Our target was the protein-export protein SecB from Fokinia, possibly just one domain of it. The site lay where a stretch of beta strand met neighbouring helices, a surface mixing hydrophobic and charged side chains.

The target's sequence: MENSDKATSSLEGQQVPVLEVQFQFLKDLSFESNGHYISSESPIQQDIRVSFDVNVVVFDVRNTYDVVLNCKVESMFKEQLVFVVELQYCARITIAEHVSEQDREIMLFVTTPTLLFPYVRNIVSDVACLGSYPVLLLAPFDFAALYARKKSE

The starting binder, a nanobody: QVQLQESGGGSVQAGGSLRLSCVASGSTYVFYRMDWYRQAPGKQRELVAGIRMLGLANYGDFVKGRFTISRDNAKNTVYLQMDSLKPEDTAVYYCAAIKNFFNVDEYDYWGHGTQVTVSS

Folding the sequences together gives this model.
Amino acid sequence: MENSDKATSSLEGQQVPVLEVQFQFLKDLSFESNGHYISSESPIQQDIRVSFDVNVVVFDVRNTYDVVLNCKVESMFKEQLVFVVELQYCARITIAEHVSEQDREIMLFVTTPTLLFPYVRNIVSDVACLGSYPVLLLAPFDFAALYARKKSE
Amino acid sequence: QVQLQESGGGSVQAGGSLRLSCVASGSTYVFYRMDWYRQAPGKQRELVAGIRMLGLANYGDFVKGRFTISRDNAKNTVYLQMDSLKPEDTAVYYCAAIKNFFNVDEYDYWGHGTQVTVSS
């Protein structure tokens, strides 16, 4: 194991990743199916509401974090809940010691959630399918735009 | 349930120092942002200092240079070191937190406040 020696980092090349994903996992998943509506009109259109947030756990081991992407999906029909999916998807990452505080924050709140989003998208799609609901594919989410809005404070 | 608890307030002579602490309990997550506000009687709350998860700090114009905000993520605690205190710093000081950066313009949690009194 190479230590934090700067010379050793230089020997690993100019393109050495400053962010490494150690592993990732589904931390929590809940699904509640509240109904399959019957209507004289087919197909039944559902209103899909999606929200995200990101939480971080800092460990005693330096430069190690858990980044948790939280996703809530609610399907509504005429103001009644059809189903809800809530999940937490996590990556354990390390960030190189030399990374600035601002860049480190971007890696935690933008880069890592962006990397995790496709896994969250697939889980949501699979769960909706298990509930016999229409195929649901979450649209890409722009974590960078959201971060830029918060930063303007 | 998450709770914020301030401590370290009290009475001090002008020119003195105090260190406020705000401990967050009930969460293993580090909050995106933790802020100190103050409110004197008959005045609106005003931002004293804020600090983001990794230590990026900002200060209200009147307190910059005299106060220092810091945080210890392992203890889930934010500190406000107040030096060169003036009688106009007399107020109740509140800790506030934003859980994640997706909640624009809204604090998720507020503490109960701690009184700071600066006498001349």

Every structure and outcome here was computed, and none was checked by experiment. Numbering ran sequentially along each chain, not by an antibody scheme. Each trial made swaps in the best binder so far, which we'll call the reference.

## Trial 1: L54M and N100Y

On this prediction, L54M with N100Y left binding about the same. In CDR2, Met54 kept leucine's contacts with target Arg104, Glu105 and Leu108 and added Tyr65 and Glu101. In CDR3, Tyr100 still touched target Asp53 but lost asparagine's hydrogen bond to it. Gain and loss may have cancelled, and neither swap was kept.

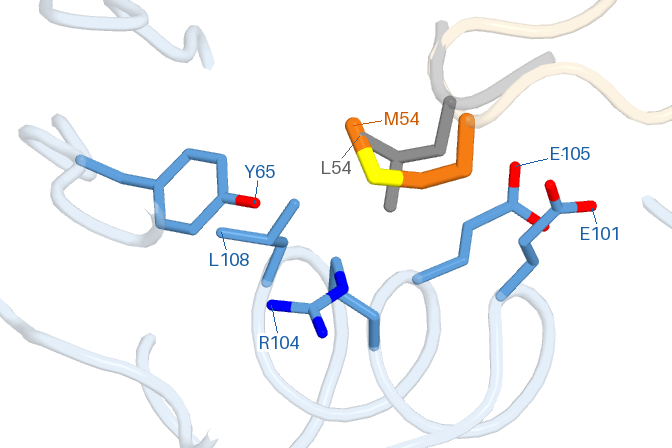
L54M beside target Tyr65, Arg104 and Leu108, with the old side chain gray, the new one orange and target residues blue. Each close-up shows one of several predicted models, with close polar atoms joined by dashes; the discussion ignores those that don't recur across predictions.

## Trial 2: L54G

Carrying L54G, the nanobody was predicted to bind worse than the reference. It could not be placed reliably, but glycine presumably gave up leucine's packing against the target helix.

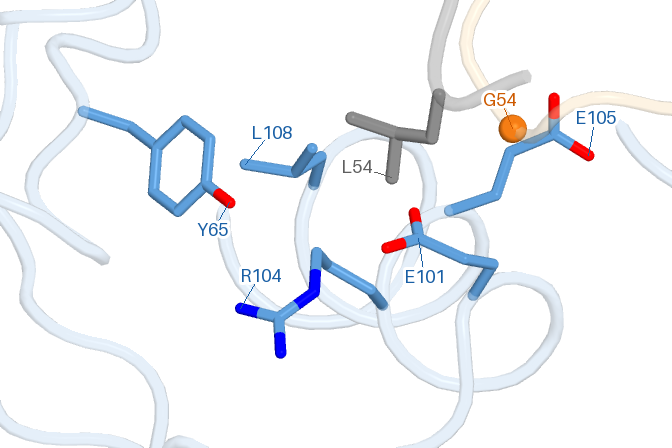
L54G near target Arg104, Glu105 and Leu108.

## Trial 3: Y29R and V104K

By the model's reckoning, Y29R with V104K made a weaker binder. Tyr29, in CDR1, had rested on target Asn55 and Val57, while CDR3's Val104 only grazed target Lys150. With no dependable structure, neither new positive charge could be singled out.

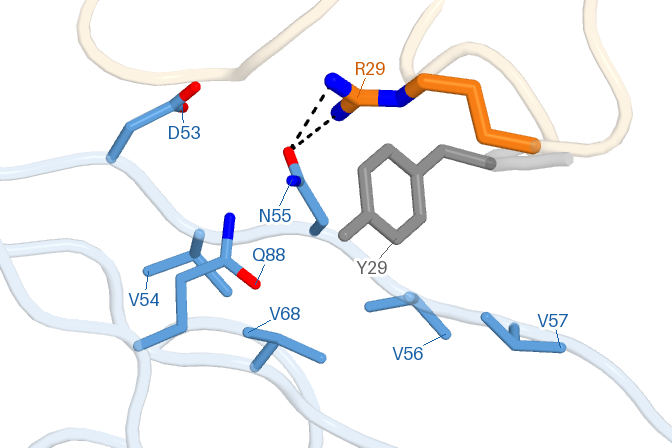
Y29R near target Asn55 and Val57.

## Trial 4: F102Y

Predicted affinity after F102Y stood about level with the reference's. This CDR3 ring kept target Val54, Phe143 and Leu146, left Phe52, reached Tyr147 and hydrogen-bonded to the backbone of Phe109. The added hydroxyl seemed tolerated without benefit, so phenylalanine stayed.

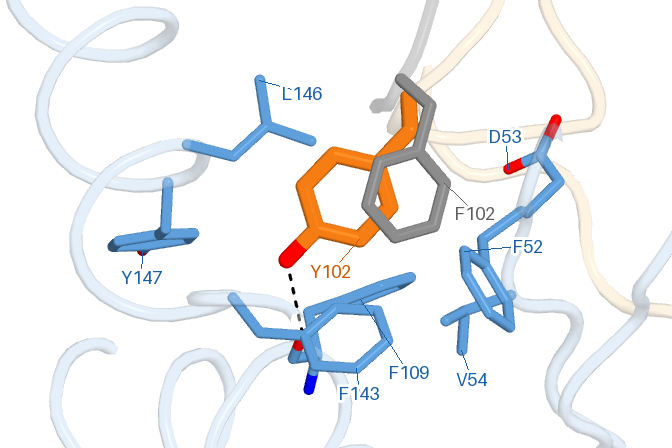
F102Y among target Phe52, Val54, Phe109 and Leu146.

## Trial 5: N103S

Once N103S was made, the modelled interaction was essentially preserved. CDR3's Asn103 had no consistent partner. Serine's backbone hydrogen-bonded to target Lys150, and binder Asn100 gained a bond to target Asn55. These extra bonds brought no clear advantage, and the reference stood.

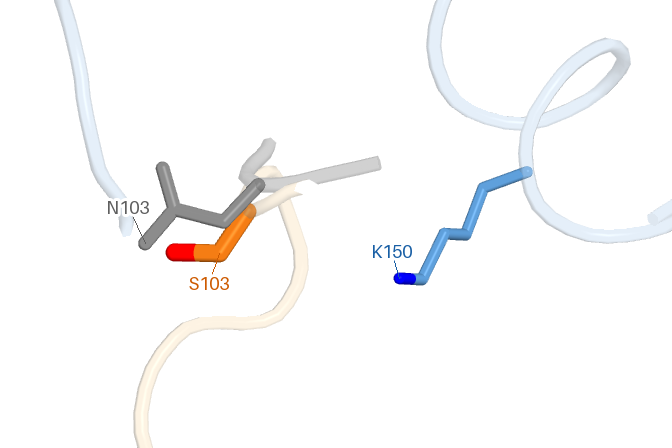
N103S beside target Lys150.

## Trial 6: Y29L and L54S

Applied to the reference, Y29L with L54S disfavored predicted binding. Both swaps shrank packing side chains, one on the target's strand and one on its helix. Either might have mattered, since the variant's placement was uncertain.

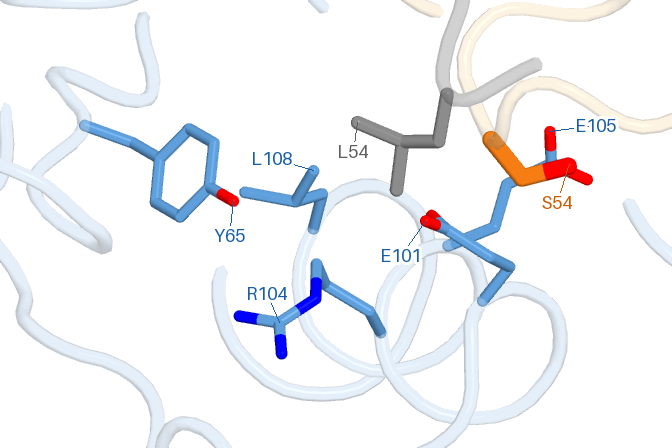
L54S laid onto the earlier pose, near target Arg104, Glu105 and Leu108.

## Trial 7: L56V

The prediction for L56V was little change in binding. CDR2's Leu56 had leaned on target Gln102, whereas valine just brushed target Glu101. Binder Tyr32 gained packing and a hydrogen bond with target Glu105, perhaps compensating. Leucine stayed.

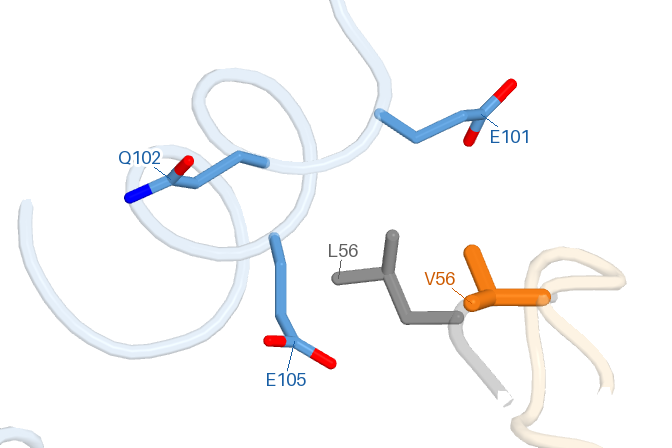
L56V near target Glu101, Gln102 and Glu105.

## Trial 8: K99L and F101Q

With K99L and F101Q, the nanobody was expected to bind worse. In CDR3, Lys99 had only skimmed target Asp53 and Asn55, but Phe101 had nestled among target Phe109, Leu146, Tyr147 and Lys150. Trading that ring for a polar amide was a plausible cost, though neither swap was tested alone and no reliable pose emerged.

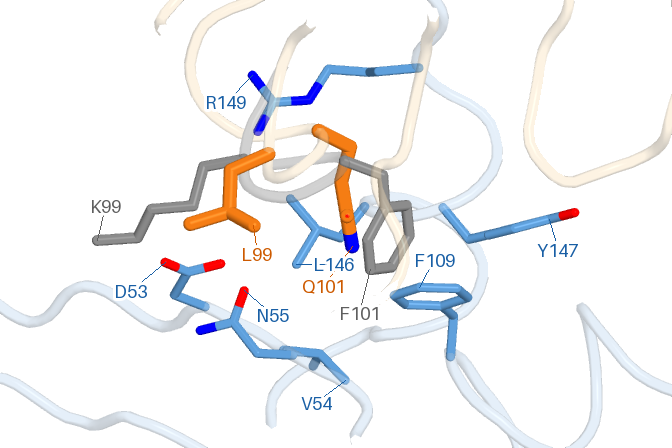
F101Q and K99L near target Asp53, Phe109, Leu146 and Tyr147.

## Trial 9: V30Y

The model judged the V30Y variant a weaker binder than the reference. CDR1's Val30 had paired backbone to backbone with target Val56 and touched target Val58. Tyrosine may have been too bulky there, although its placement was unresolved.

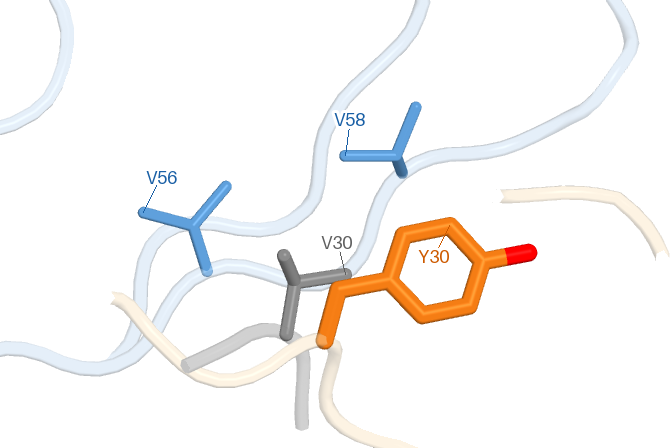
V30Y beside target Val56 and Val58.

## Trial 10: Y29I and N103E

Computed affinity after Y29I and N103E fell below the reference's. Isoleucine removed the ring lying on target Asn55 and Val57, glutamate charged a previously unengaged position, and no trustworthy pose resulted. Every Tyr29 replacement in the binder had now fared worse, but always alongside another swap.

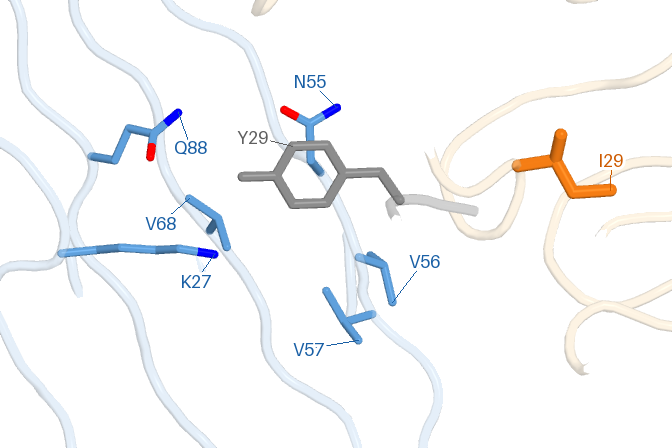
Y29I laid onto the earlier pose, near target Lys27, Asn55 and Val57.

## Trial 11: N100M

Once N100M was made, the predicted interaction was strengthened. Asparagine had held only target Asp53. Methionine formed a backbone-to-backbone hydrogen bond with target Val54 and packed against Val54, Phe109, Tyr147 and Lys150. Its flexible, nonpolar chain apparently suited the hydrophobic surface between strand and helices.

Elsewhere, binder Lys99 gained a salt bridge to target Asp53, binder Phe101 released target Phe109 and Tyr147, and binder Leu54 left target Leu108. This variant replaced the starting design as the reference.

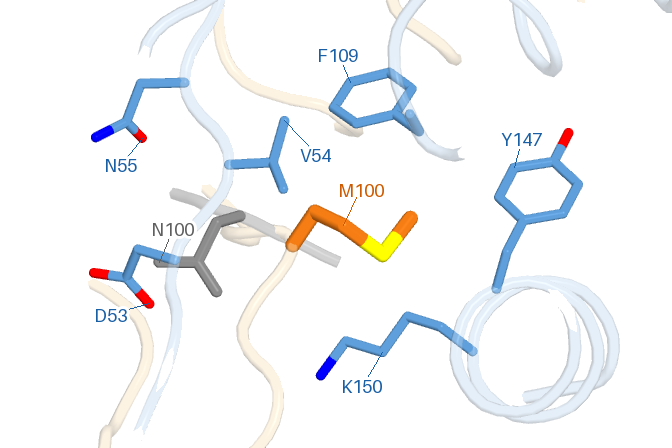
N100M among target Asp53, Val54, Phe109 and Tyr147.

## Trial 12: L54W

Applied to the new reference, L54W strongly disfavored modelled binding. Leucine had been sitting against target Glu101, Arg104 and Glu105. Tryptophan's double ring was possibly too large, but there was no reliable structure to confirm that.

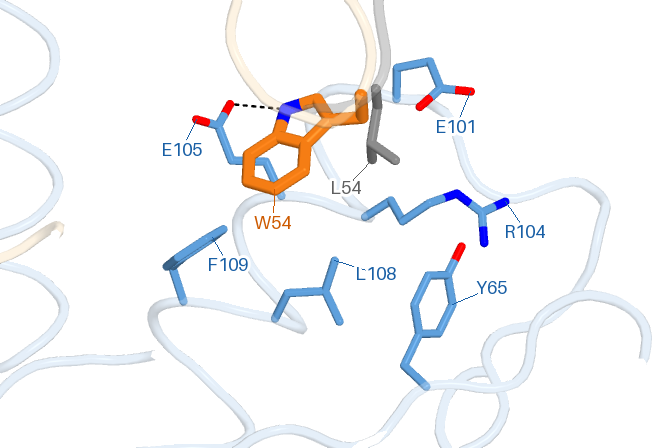
L54W near target Tyr65, Glu101, Arg104 and Glu105.

## Trial 13: M53L and L54F

On this prediction, M53L with L54F made binding stronger. In CDR2, Leu53 kept target Phe109 but gave up Val56 and Val58, while binder Val30 gained packing on target Val56. Binder Phe54 retained leucine's partners and added target Tyr65 and Leu108. A single flat ring may have filled that spot well, but the credit belonged to the pair, and both were carried forward.

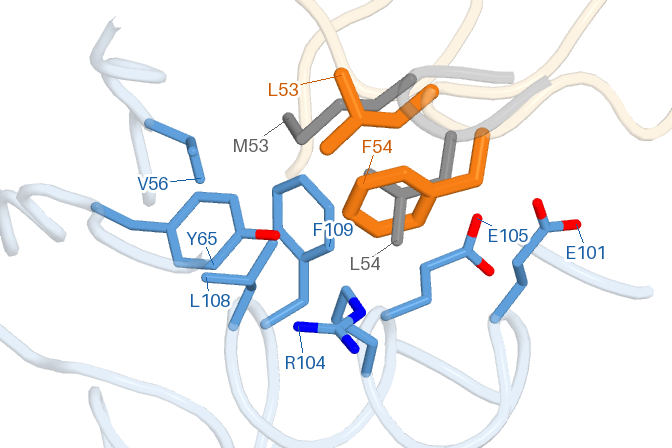
L54F and M53L near target Val56, Tyr65, Leu108 and Phe109.

## Trial 14: M100S and F102Y

Carrying M100S and F102Y, the nanobody was predicted to bind far worse. Serine exchanged methionine's packing and backbone pairing for a hydrogen bond to target Asp53. Binder Tyr102 made other hydrogen bonds but lost the backbone pairing that phenylalanine by now had with target Phe52. The pose shifted, breaking salt bridges from binder Arg52 and Lys99 to target Glu105 and Asp53, respectively.

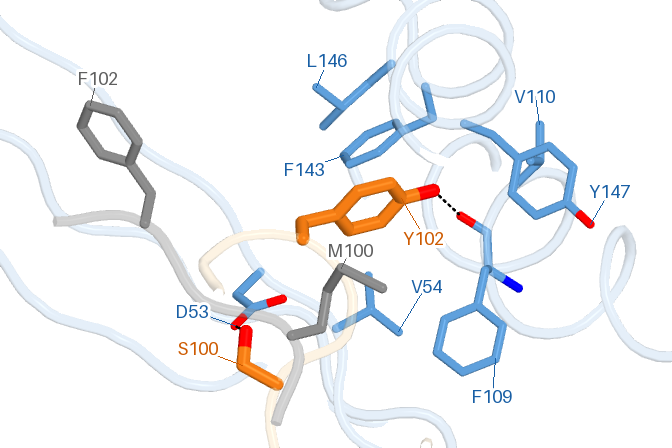
F102Y and M100S near target Asp53, Val54 and Phe109, with the old binder laid onto the new pose.

## Trial 15: T28S and M100S

By the model's reckoning, T28S with M100S gave a far weaker binder. CDR1's position 28 only grazed target Val56 and Val57, before and after. Binder Ser100 again bonded to target Asp53, the pose moved, and binder Lys99 lost its salt bridge. The repeated pattern pointed to losing methionine as the likely cause.

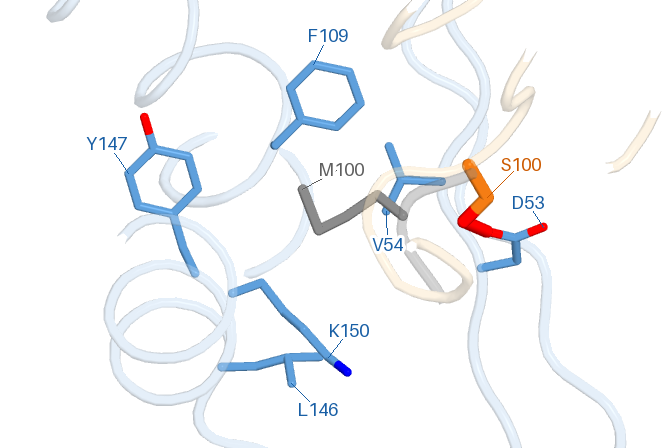
M100S among target Asp53, Val54, Phe109 and Tyr147.

## Trial 16: T28I and Y32F

Predicted affinity after T28I and Y32F stood above the reference's. In CDR1, Ile28 turned a glancing touch into packing on target Val57. Binder Phe32 kept target Glu105, Phe109, Tyr147 and Lys150 and added Lys151, and a close approach of like charges between binder Arg52 and target Lys151 disappeared. Better nonpolar packing and less repulsion may both have helped. The swaps entered the reference together, their shares unknown.

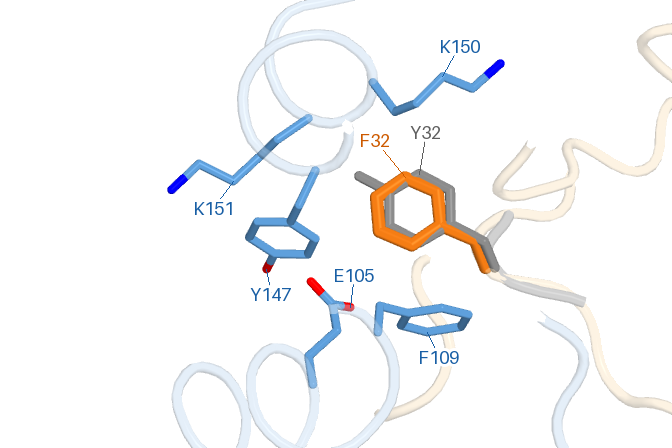
Y32F among target Glu105, Phe109, Tyr147 and Lys151.

## Trial 17: R52L and F102W

Once R52L and F102W were made, the computed interaction was undermined. CDR2's Leu52 still touched target Glu105, but lost arginine's salt bridge to it and its contact with target Lys151. Binder Trp102 kept phenylalanine's contacts and added target Arg149. The missing salt bridge seemed the likelier cost, though it was not isolated. Neither swap was kept.

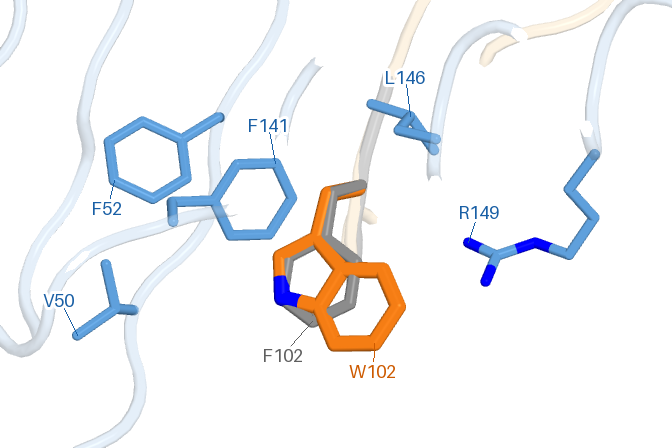
F102W among target Phe52, Phe141, Leu146 and Arg149.

## The final design

The best design carried T28I, Y32F, M53L, L54F and N100M. It was predicted to bind far better than the start, with a confidently modelled interface.

Its sequence: QVQLQESGGGSVQAGGSLRLSCVASGSIYVFFRMDWYRQAPGKQRELVAGIRLFGLANYGDFVKGRFTISRDNAKNTVYLQMDSLKPEDTAVYYCAAIKMFFNVDEYDYWGHGTQVTVSS

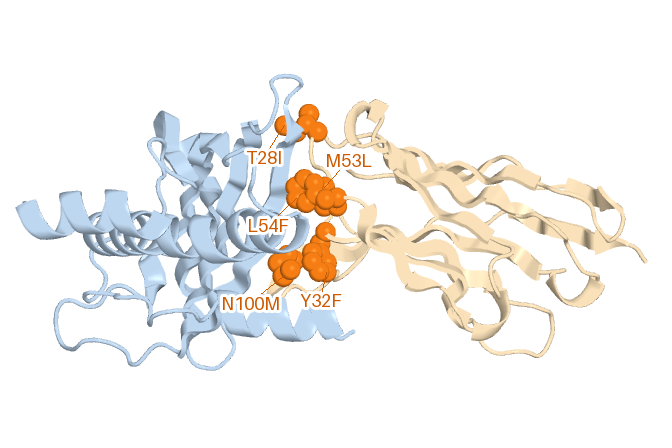
The final complex, with the target pale blue, the binder pale orange and the changed side chains as orange spheres.

So what did this target want? Along its strand, the predictions favored backbone pairing, from binder Val30, Met100 and Phe102 to target Val56, Val54 and Phe52. The clearest side-chain preference was for a long, nonpolar methionine at binder position 100, reaching from that strand to the helices.

Around it, they favored hydrophobic binder residues, tested as pairs: Ile28 with Phe32, and Leu53 with Phe54. Position 102 tolerated phenylalanine or tyrosine in the starting design. Salt bridges completed the interface, from binder Arg52, Lys99 and Asp105 to target Glu105, Asp53 and Arg49.

In the binder, the predictions argued against serine at 100, tyrosine at 30, and either extreme of size at 54. More tentatively, since the evidence came only from paired swaps, they favored leaving Tyr29, Arg52 and Phe101 alone.